The target is a CinA C-terminal domain-containing protein from Chloroflexota, possibly a single domain of it.

Target sequence: MNKEIEETIKNIHSIIGIKGSLVITGCGISSLAWLFGVSGTSNTILTSYVPYSKNSLQEFLDKKLTNHVSEEEAINMAQKAYEKSESFVDQPSDNTKLFGLGCTGAISTNRARKGEDRAHIAIKTNSSLEYFSLYFDKNNRDRISEDIIISKQIINCIANVHGINNDIPLNLLENEKFYRSH

Starting nanobody (VHH), numbered sequentially along the chain: QVQLVESGGGLVQTGDSLRLSCAASGRTSYILIMGWFRQAPGKERELVAAIHWSFGKTYYADFAKGRFTISRDNAKNMLYLRMSSLKPEDTAVYYCAAARFFLSLGDEGDYEYWGQGTQVTVSS

Computed backbone of the complex, before any changes:
């Protein structure tokens, strides 16, 4: 974990009154190691889920999805994570802000795949929903580098919910794509 | 926890227009998609139109394209259906529905919250 990522997470964990949960599959796993590896995690993270098989994700969502590794899937994962966040806080009259983050991806494997190397990230609060898509150059990326980039964007999404707007650079290649639905 | 209340139904003539409204209350932060369904006598309930609550993207059944318009007002938690060029075949109970899941295709089983319905009758 580089110093920029560590400092961003320290800033995230220093902010009281914003808590959330993550659901991650197929990619972005380094983000969990980073978030839980910096002290103060209990200020920020209520729980995390890694429903890795299709059946485990279907069970977690309590819904059969037809469009896997998609913006729709990430949004539904973020919604469920948000609902889990709500279930884990008492109903206080204070102003605790809650978030739910979903990340799904199809990234480099030791087997040939027809689809693009890609990831979709969504983050939901009580007042907002945003999503992002990343498309990688299979020929110039490996699994570790794709996971690191996705994990940086996960941290950026959480930081932005905390009002921290200095995004960690993704350093995408010229033919790689990053966009949001708006 | 989400309450939905429809209004605006009634008896109209072929070729008329009508606007249905649906007020949402309660835990409306859970809503990701809203839709209108209809059920004619002796038929299954079918999707008319749906709208993504945050993004505003719309979906229409084939029979509704060009005649019906779904819209929302997020600040007021209101869903609308403007129906024009009404036909006797549009006679049905119209239901407002909401879901906590994003789906591009409407299936009645995917919607968790339902209104009581409002009758639309189109006479010849």
């Amino acid at each position: 974990m580089n110093k920029e990522i560590e400092e961003t997470i320290k800033n995230i964990h220093s902010i009281i009154g914003i808590k959330g949960s993550l659901v991650i599959t197929g990619c972005g796993i380094s983000s969990l190691a980073w978030l839980f590896g910096v002290s103060g995690t209990s200020n920020t993270i209520l729980t995390s889920y890694v429903p890795y098989s299709k059946n485990s994700l279907q069970e977690f969502l309590d819904k059969k999805l037809t469009n896997h590794v998609s913006e729709e899937e990430a949004i539904n994962m973020a919604q469920k994570a948000y609902e889990k966040s709500e279930s884990f806080v008492d109903q206080p009259s204070d102003n605790t802000k809650l978030f739910g983050l979903g990340c799904t991806g199809a990234i480099s494997t030791n087997r040939a795949r027809k689809g693009e190397d890609r990831a979709h990230i969504a983050i939901k609060t009580n007042s907002s929903l945003e999503y992002f898509s990343l498309y990688f150059d299979k020929n110039n990326r490996d699994r570790i580098s794709e996971d690191i980039i996705i994990s940086k964007q996960i941290i950026n999404c959480i930081a932005n919910v905390h009002g921290i707007n200095n995004d960690i650079p993704l350093n995408l290649l010229e033919n790689e794509k990053f966009y949001r639905s708006h | 926890q989400v309450q939905l209340v429809e209004s605006g139904g009634g008896l109209v003539q072929t070729g008329d227009s009508l606007r249905l409204s649906c007020a949402a209350s309660g835990r409306t932060s859970y809503i990701l998609i809203m839709g209108w369904f209809r059920q004619a006598p002796g038929k299954e309930r079918e999707l008319v139109a749906a709208i993504h609550w945050s993004f505003g993207k719309t979906y229409y059944a084939d029979f509704a394209k060009g005649r019906f318009t779904i819209s929302r007002d997020n600040a007021k938690n209101m869903l609308y259906l403007r129906m024009s060029s009404l036909k006797p075949e549009d006679t049905a109970v119209y239901y407002c529905a909401a879901a906590r899941f994003f789906l591009s295709l409407g299936d009645e089983g995917d919607y968790e919250y339902w209104g009581q319905g409002t009758q639309v009758t189109v006479s010849s």

All structures and binding outcomes here are computed predictions, not measurements.

## Variant 1

The binder swaps R27Y, F55Y and L103M give a variant predicted to bind far worse than the starting design. No reliable pose emerges, so only the old contacts can guide us. Tyrosine cannot keep Arg27's salt bridge to target Glu86, and Y55 adds a hydroxyl where Phe55 rests against target Ile75, Leu129 and Tyr131. Either could matter. The start remains the incumbent, the best design so far.

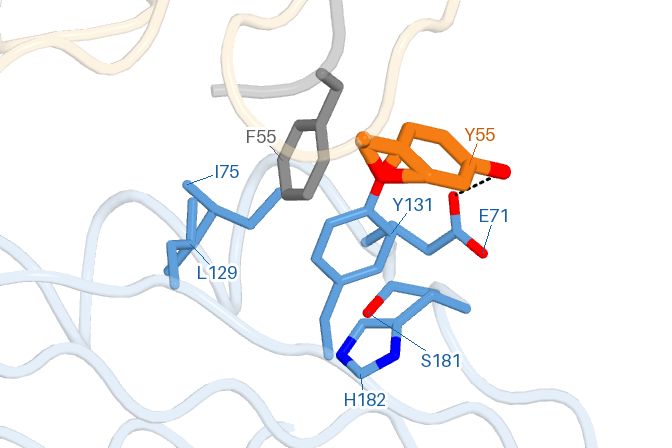
F55Y near target Ile75, Leu129 and Tyr131, with the old side chain gray, the new one orange and target residues blue. Each close-up shows one of several predicted models, with close polar atoms joined by dashes; the discussion ignores those that don't recur across predictions.

## Variant 2

R27H, R100W and F102L together are computed to be highly unfavorable, and the binder's placement is uncertain. In the incumbent, Arg27 pairs with target Glu86 and Arg100 with target Glu83. Removing both positive charges opposite this acidic stretch of helix is a plausible cause.

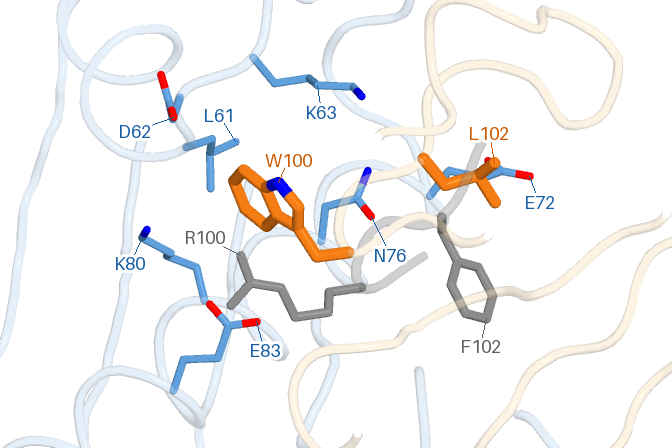
R100W and F102L near target Glu72, Asn76 and Glu83.

## Variant 3

With Y30H, F101Y, F102L and E112D, the variant is superior by the score and becomes the incumbent. Phe101 touched target Lys63 and Asn76. Tyr101 also reaches target Gln79 and Lys80, and its hydroxyl allows a hydrogen bond to target Glu83.

The smaller His30 gives up packing against target Tyr82 and Glu83 but keeps hydrogen bonds to Gln79 and Glu86. Leu102 preserves phenylalanine's contacts with target Glu72, Ile75 and Asn76, while binder position 112 stays off the interface. Elsewhere, binder Arg27 and Ser29 gain hydrogen bonds to the target's Pro92 backbone and Asp94, respectively. Tyr101 is an appealing explanation, but it is not tested alone.

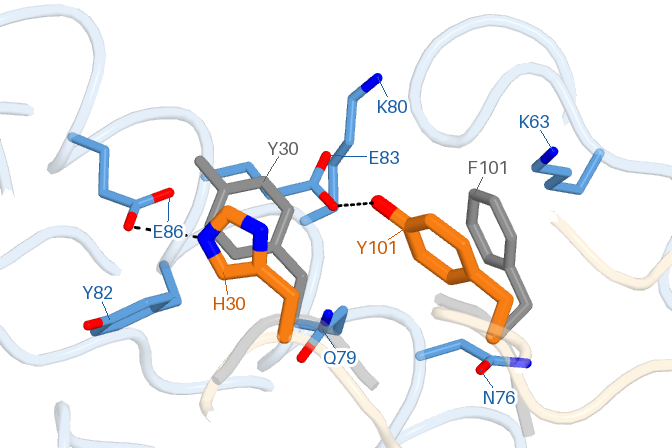
F101Y and Y30H among target Asn76, Gln79, Glu83 and Glu86.

## Variant 4

Combining R27M, H30M, F55G and Y101R makes predicted binding much worse, with no dependable pose. The methionines forfeit the binder's polar links to target Glu86, glycine removes the ring lying on target Leu129 and Tyr131, and Arg101 would put positive charge near target Lys63 and Lys80. These liabilities cannot be separated.

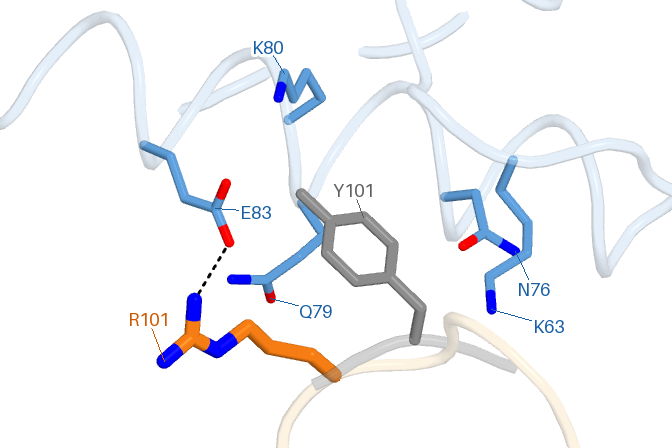
Y101R near target Lys63, Lys80 and Glu83.

## Variant 5

The swaps R27K, L32Y and Y101Q are far inferior by the score, and the modelled complex is unreliable. Lysine retains the charge at binder position 27, so charge there is not enough to rescue this combination. Tyrosine may crowd Leu32's spot against target Gln79, while glutamine lacks Tyr101's broad packing surface.

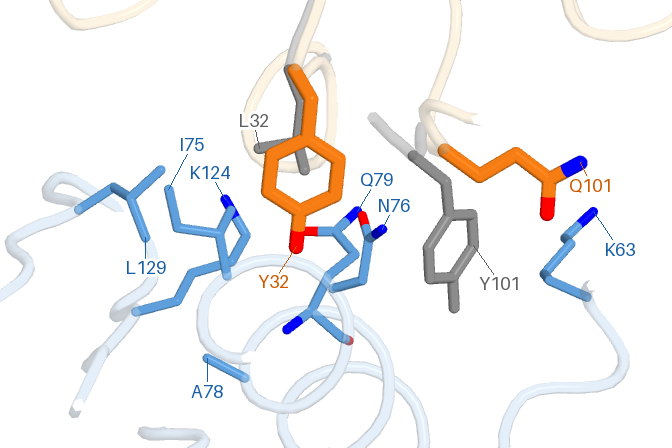
Y101Q and L32Y laid onto the earlier design's pose, near target Asn76, Gln79 and Lys124.

## Variant 6

A variant carrying R27K, S29M and Y101S is predicted to bind much worse. Its pose is unresolved. Methionine lacks the hydroxyl with which Ser29 can bond to target Asp94, and serine at binder position 101 is probably too short to span the target helix from Asn76 to Glu83.

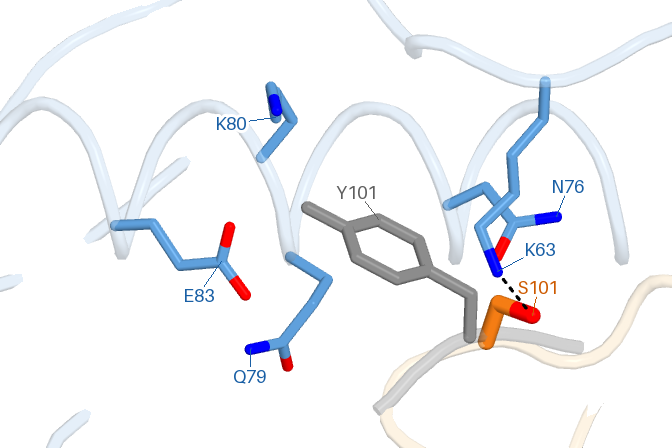
Y101S near target Asn76, Lys80 and Glu83.

## Variant 7

L32F, R100M and Y101F are computed to be strongly unfavorable, leaving no trustworthy pose. The binder loses both Arg100's charge and Tyr101's hydroxyl, its polar partners for target Glu83. Since the starting design docks with Phe101, suspicion falls more on Met100, the bulkier Phe32 or the combination.

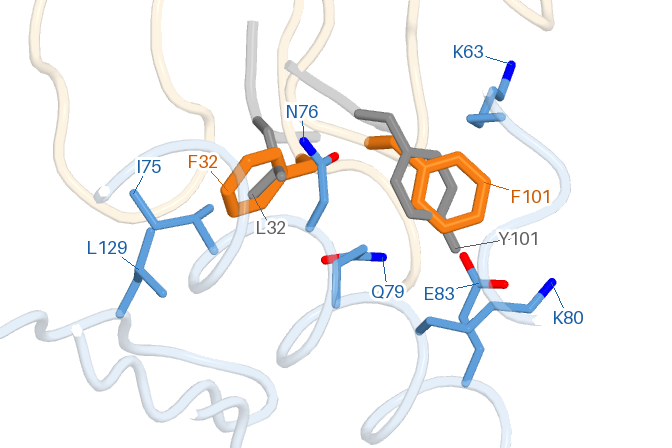
Y101F and L32F near target Ile75, Gln79 and Glu83.

## Variant 8

S54Y, F55L and G106N yield a variant predicted to bind better, and all are carried forward. Ser54 touched only target Leu129, whereas Tyr54 lies across Lys124, Ser127, Ser128 and Leu129. Leu55 loses target Ser181 but keeps hydrophobic contact with Leu129 and Tyr131. Binder Leu32 also gains target Lys124, and Asn106 makes no lasting contact. Wider coverage of the target strand by the new ring may explain the gain.

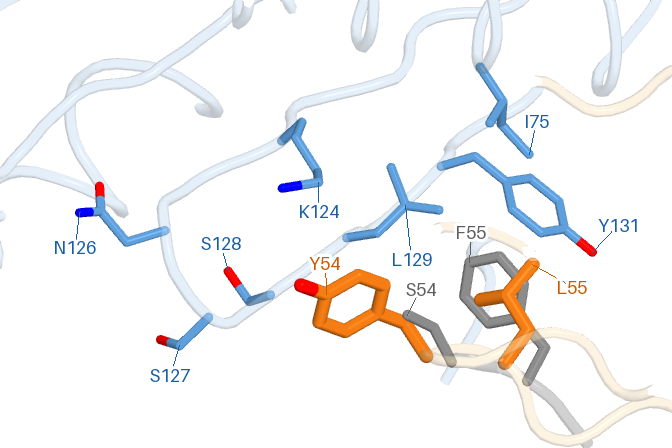
F55L and S54Y against target Lys124, Ser127, Leu129 and Tyr131.

## Variant 9

The set I33L, A99M and E108P is computed to be favorable and enters the incumbent. None of these binder positions steadily touches the target, before or after, so direct contacts do not explain the result. Binder Arg100 does lose an unfavorable proximity to target Lys63, perhaps through a change in loop shape.

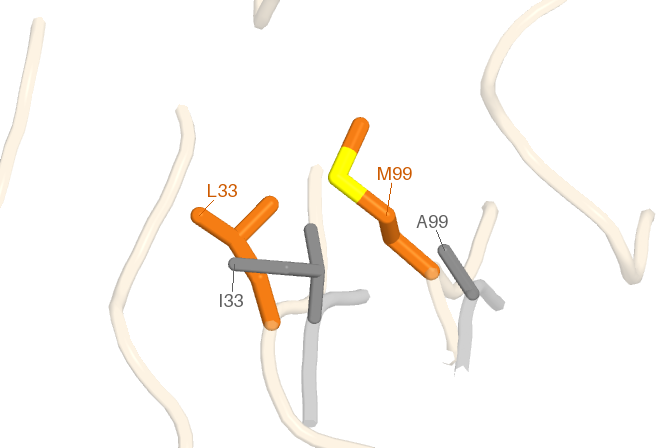
I33L and A99M, with no target residue close enough to be drawn.

## Variant 10

With L32H, L55E and Y101Q, predicted binding is far worse and no convincing pose is found. Glu55 would place a charge against target Leu129 and Tyr131, where burial is likely to be costly. Binder Leu32 and Tyr101, which both lean on target Gln79, give way to more polar residues as well.

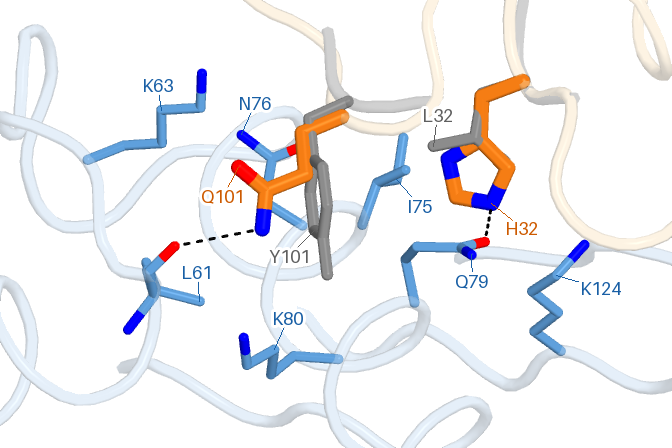
Y101Q and L32H near target Asn76, Gln79 and Lys124.

## Variant 11

S29R, H30I, I31F and Y101S make a variant that is markedly inferior by the score, without a credible pose. Arginine may not fit where little Ser29 sits against target Tyr82 and Asn126. Isoleucine cannot replace His30's side-chain hydrogen bond to target Glu86, and the ring at binder position 101 is gone too.

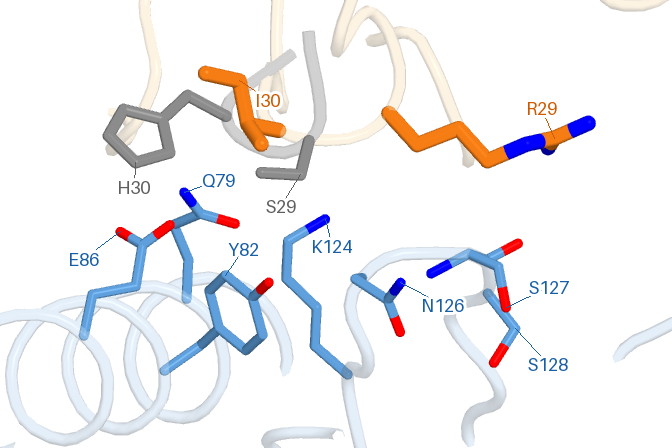
S29R and H30I near target Tyr82, Glu86 and Asn126.

## Variant 12

R27N, S29G and Y101F are predicted to bind worse than the incumbent. Asn27 only grazes target Glu86, ending the salt bridge. Gly29 keeps the backbone hydrogen bond to target Lys124 but loses packing on Tyr82 and Asn126. Phe101 still covers the target helix, though without the hydrogen bond to Glu83, and binder Arg100 again approaches target Lys63. The cost may be spread over these changes.

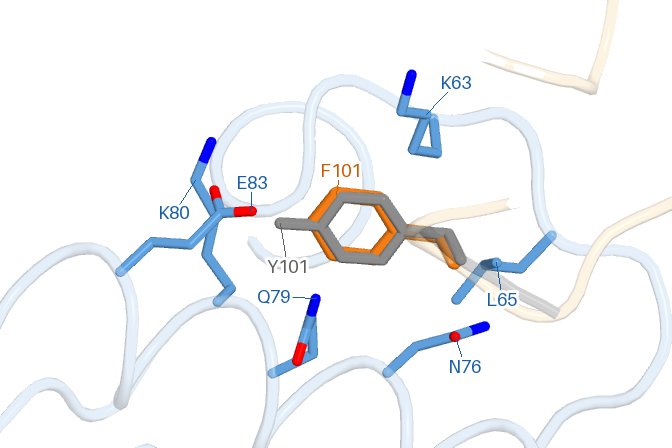
Y101F against target Asn76, Gln79, Lys80 and Glu83.

## Variant 13

The combination S29N, L55N and Y101H is computed to be very unfavorable. Asn29 and Asn55 form hydrogen bonds to target Tyr82 and Tyr131, respectively, but Leu55's hydrophobic packing disappears. His101 touches only target Lys63, abandoning the helix that tyrosine covered. The new hydrogen bonds apparently do not repay the lost packing.

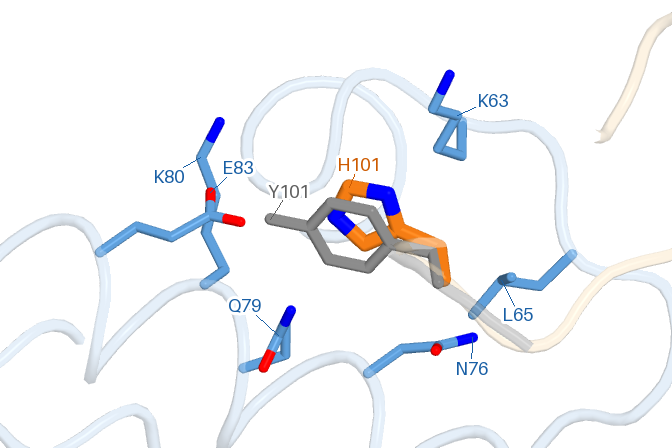
Y101H near target Lys63, Asn76 and Glu83.

## Variant 14

H30R, Y54F, S104D and D110N leave the variant about level by the score, so the incumbent stays. Arg30 trades histidine's hydrogen bond to target Glu86 for a salt bridge and keeps the backbone bond to Gln79. Phe54 covers the same target residues as tyrosine, suggesting that the ring matters more than its hydroxyl. Binder positions 104 and 110 make no stable contact.

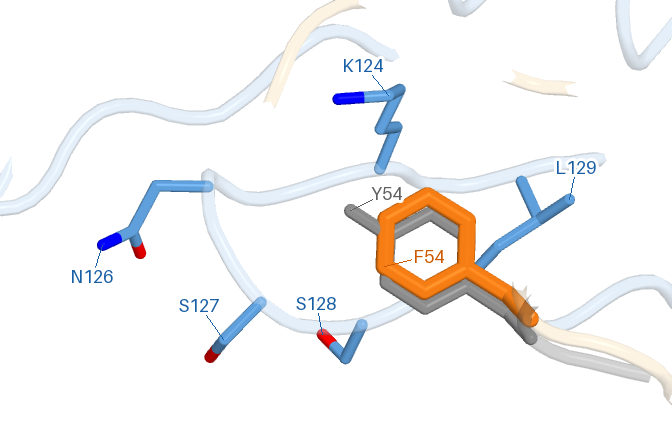
Y54F against target Lys124, Ser127, Ser128 and Leu129.

## Variant 15

I31F, L32F and L102V are predicted to bind far worse, and the docking is uncertain. All remain hydrophobic, which points to shape. Rings may overfill the space beside target Gln79, which binder Ile31 brushes and Leu32 rests on, while valine may fall short of Leu102's contact with target Ile75.

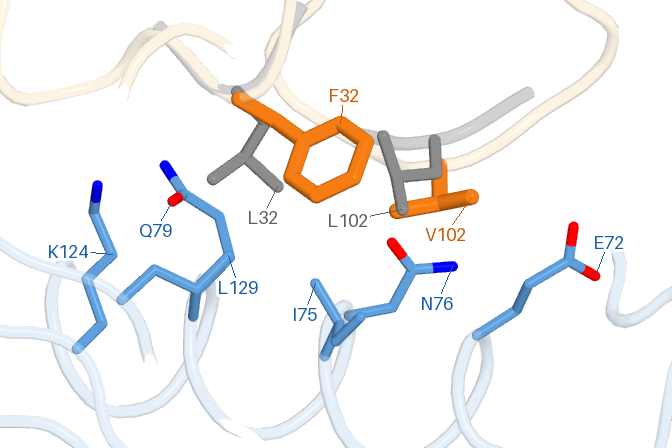
L102V and L32F near target Ile75, Asn76 and Gln79.

## Variant 16

Swapping in R27Y, L32H and L103V is computed to be sharply unfavorable, with no well-supported pose. The binder loses the charge facing target Glu86, changes the leucine lying against target Gln79 and Lys124, and shortens the one touching target Leu65. Any of these could contribute.

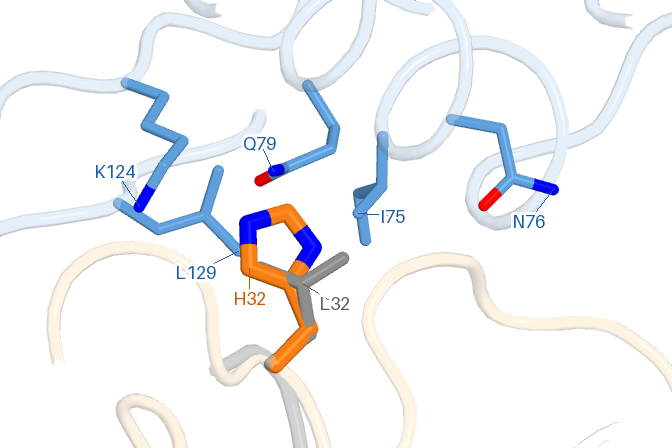
L32H near target Ile75, Gln79 and Lys124.

## Variant 17

L32V, Y101V and L102S give a variant far inferior by the score. Val32 loses target Lys124, Val101 no longer reaches target Gln79 or Glu83, and Ser102 keeps the backbone bond to target Asn76 but loses Ile75. The pose shifts, bringing binder His52 onto target Glu72 and Ile75. The smaller side chains seem unable to hold the earlier fit.

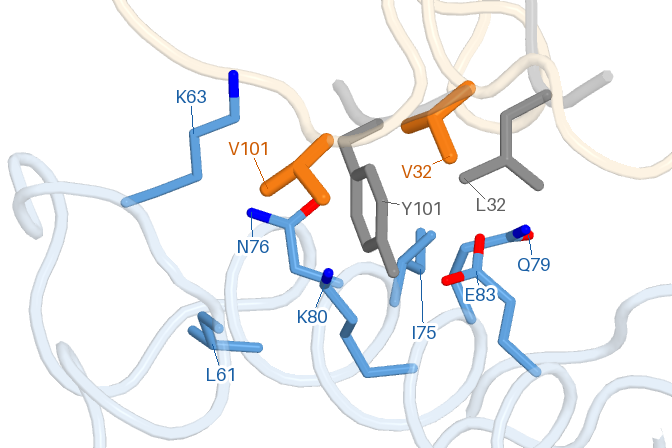
Y101V and L32V near target Asn76, Gln79 and Lys80.

## What the predictions favor

The best design is variant 9, which accumulates the swaps of variants 3, 8 and 9. It has a confidently modelled interface and is predicted to bind far better than the start.

Final sequence: QVQLVESGGGLVQTGDSLRLSCAASGRTSHILLMGWFRQAPGKERELVAAIHWYLGKTYYADFAKGRFTISRDNAKNMLYLRMSSLKPEDTAVYYCAAMRYLLSLNDPGDYDYWGQGTQVTVSS

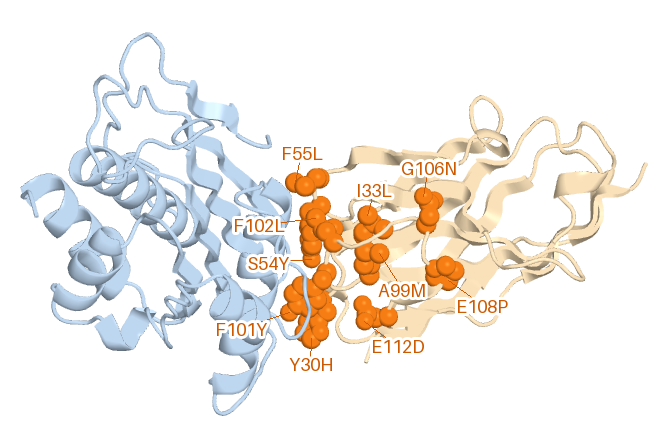
The final complex, with the target pale blue, the binder pale orange and side chains that differ from the start as orange spheres.

Because swaps always come in groups, the preferences at single positions are inferences. Along the target helix, the predictions favor a large aromatic ring at binder position 101, preferably tyrosine, which covers Asn76, Gln79 and Lys80 and hydrogen bonds to Glu83. Target Glu83 and Glu86 suit arginines at binder positions 100 and 27, plus a hydrogen bond donor at 30, such as histidine or arginine. Leucine or phenylalanine at binder position 102 covers target Ile75.

Toward the target strand, the predictions favor an aromatic ring at binder position 54 and a hydrophobic leucine or phenylalanine at 55, against target Leu129 and Tyr131. Binder Ser29 and Leu32 are best kept, since every variant that replaces either fares worse in the calculations.

The changes to avoid are removing the charges that face the target glutamates, shrinking binder positions 101 and 102 to valine or serine, putting a ring at 32, and making 55 polar or tiny.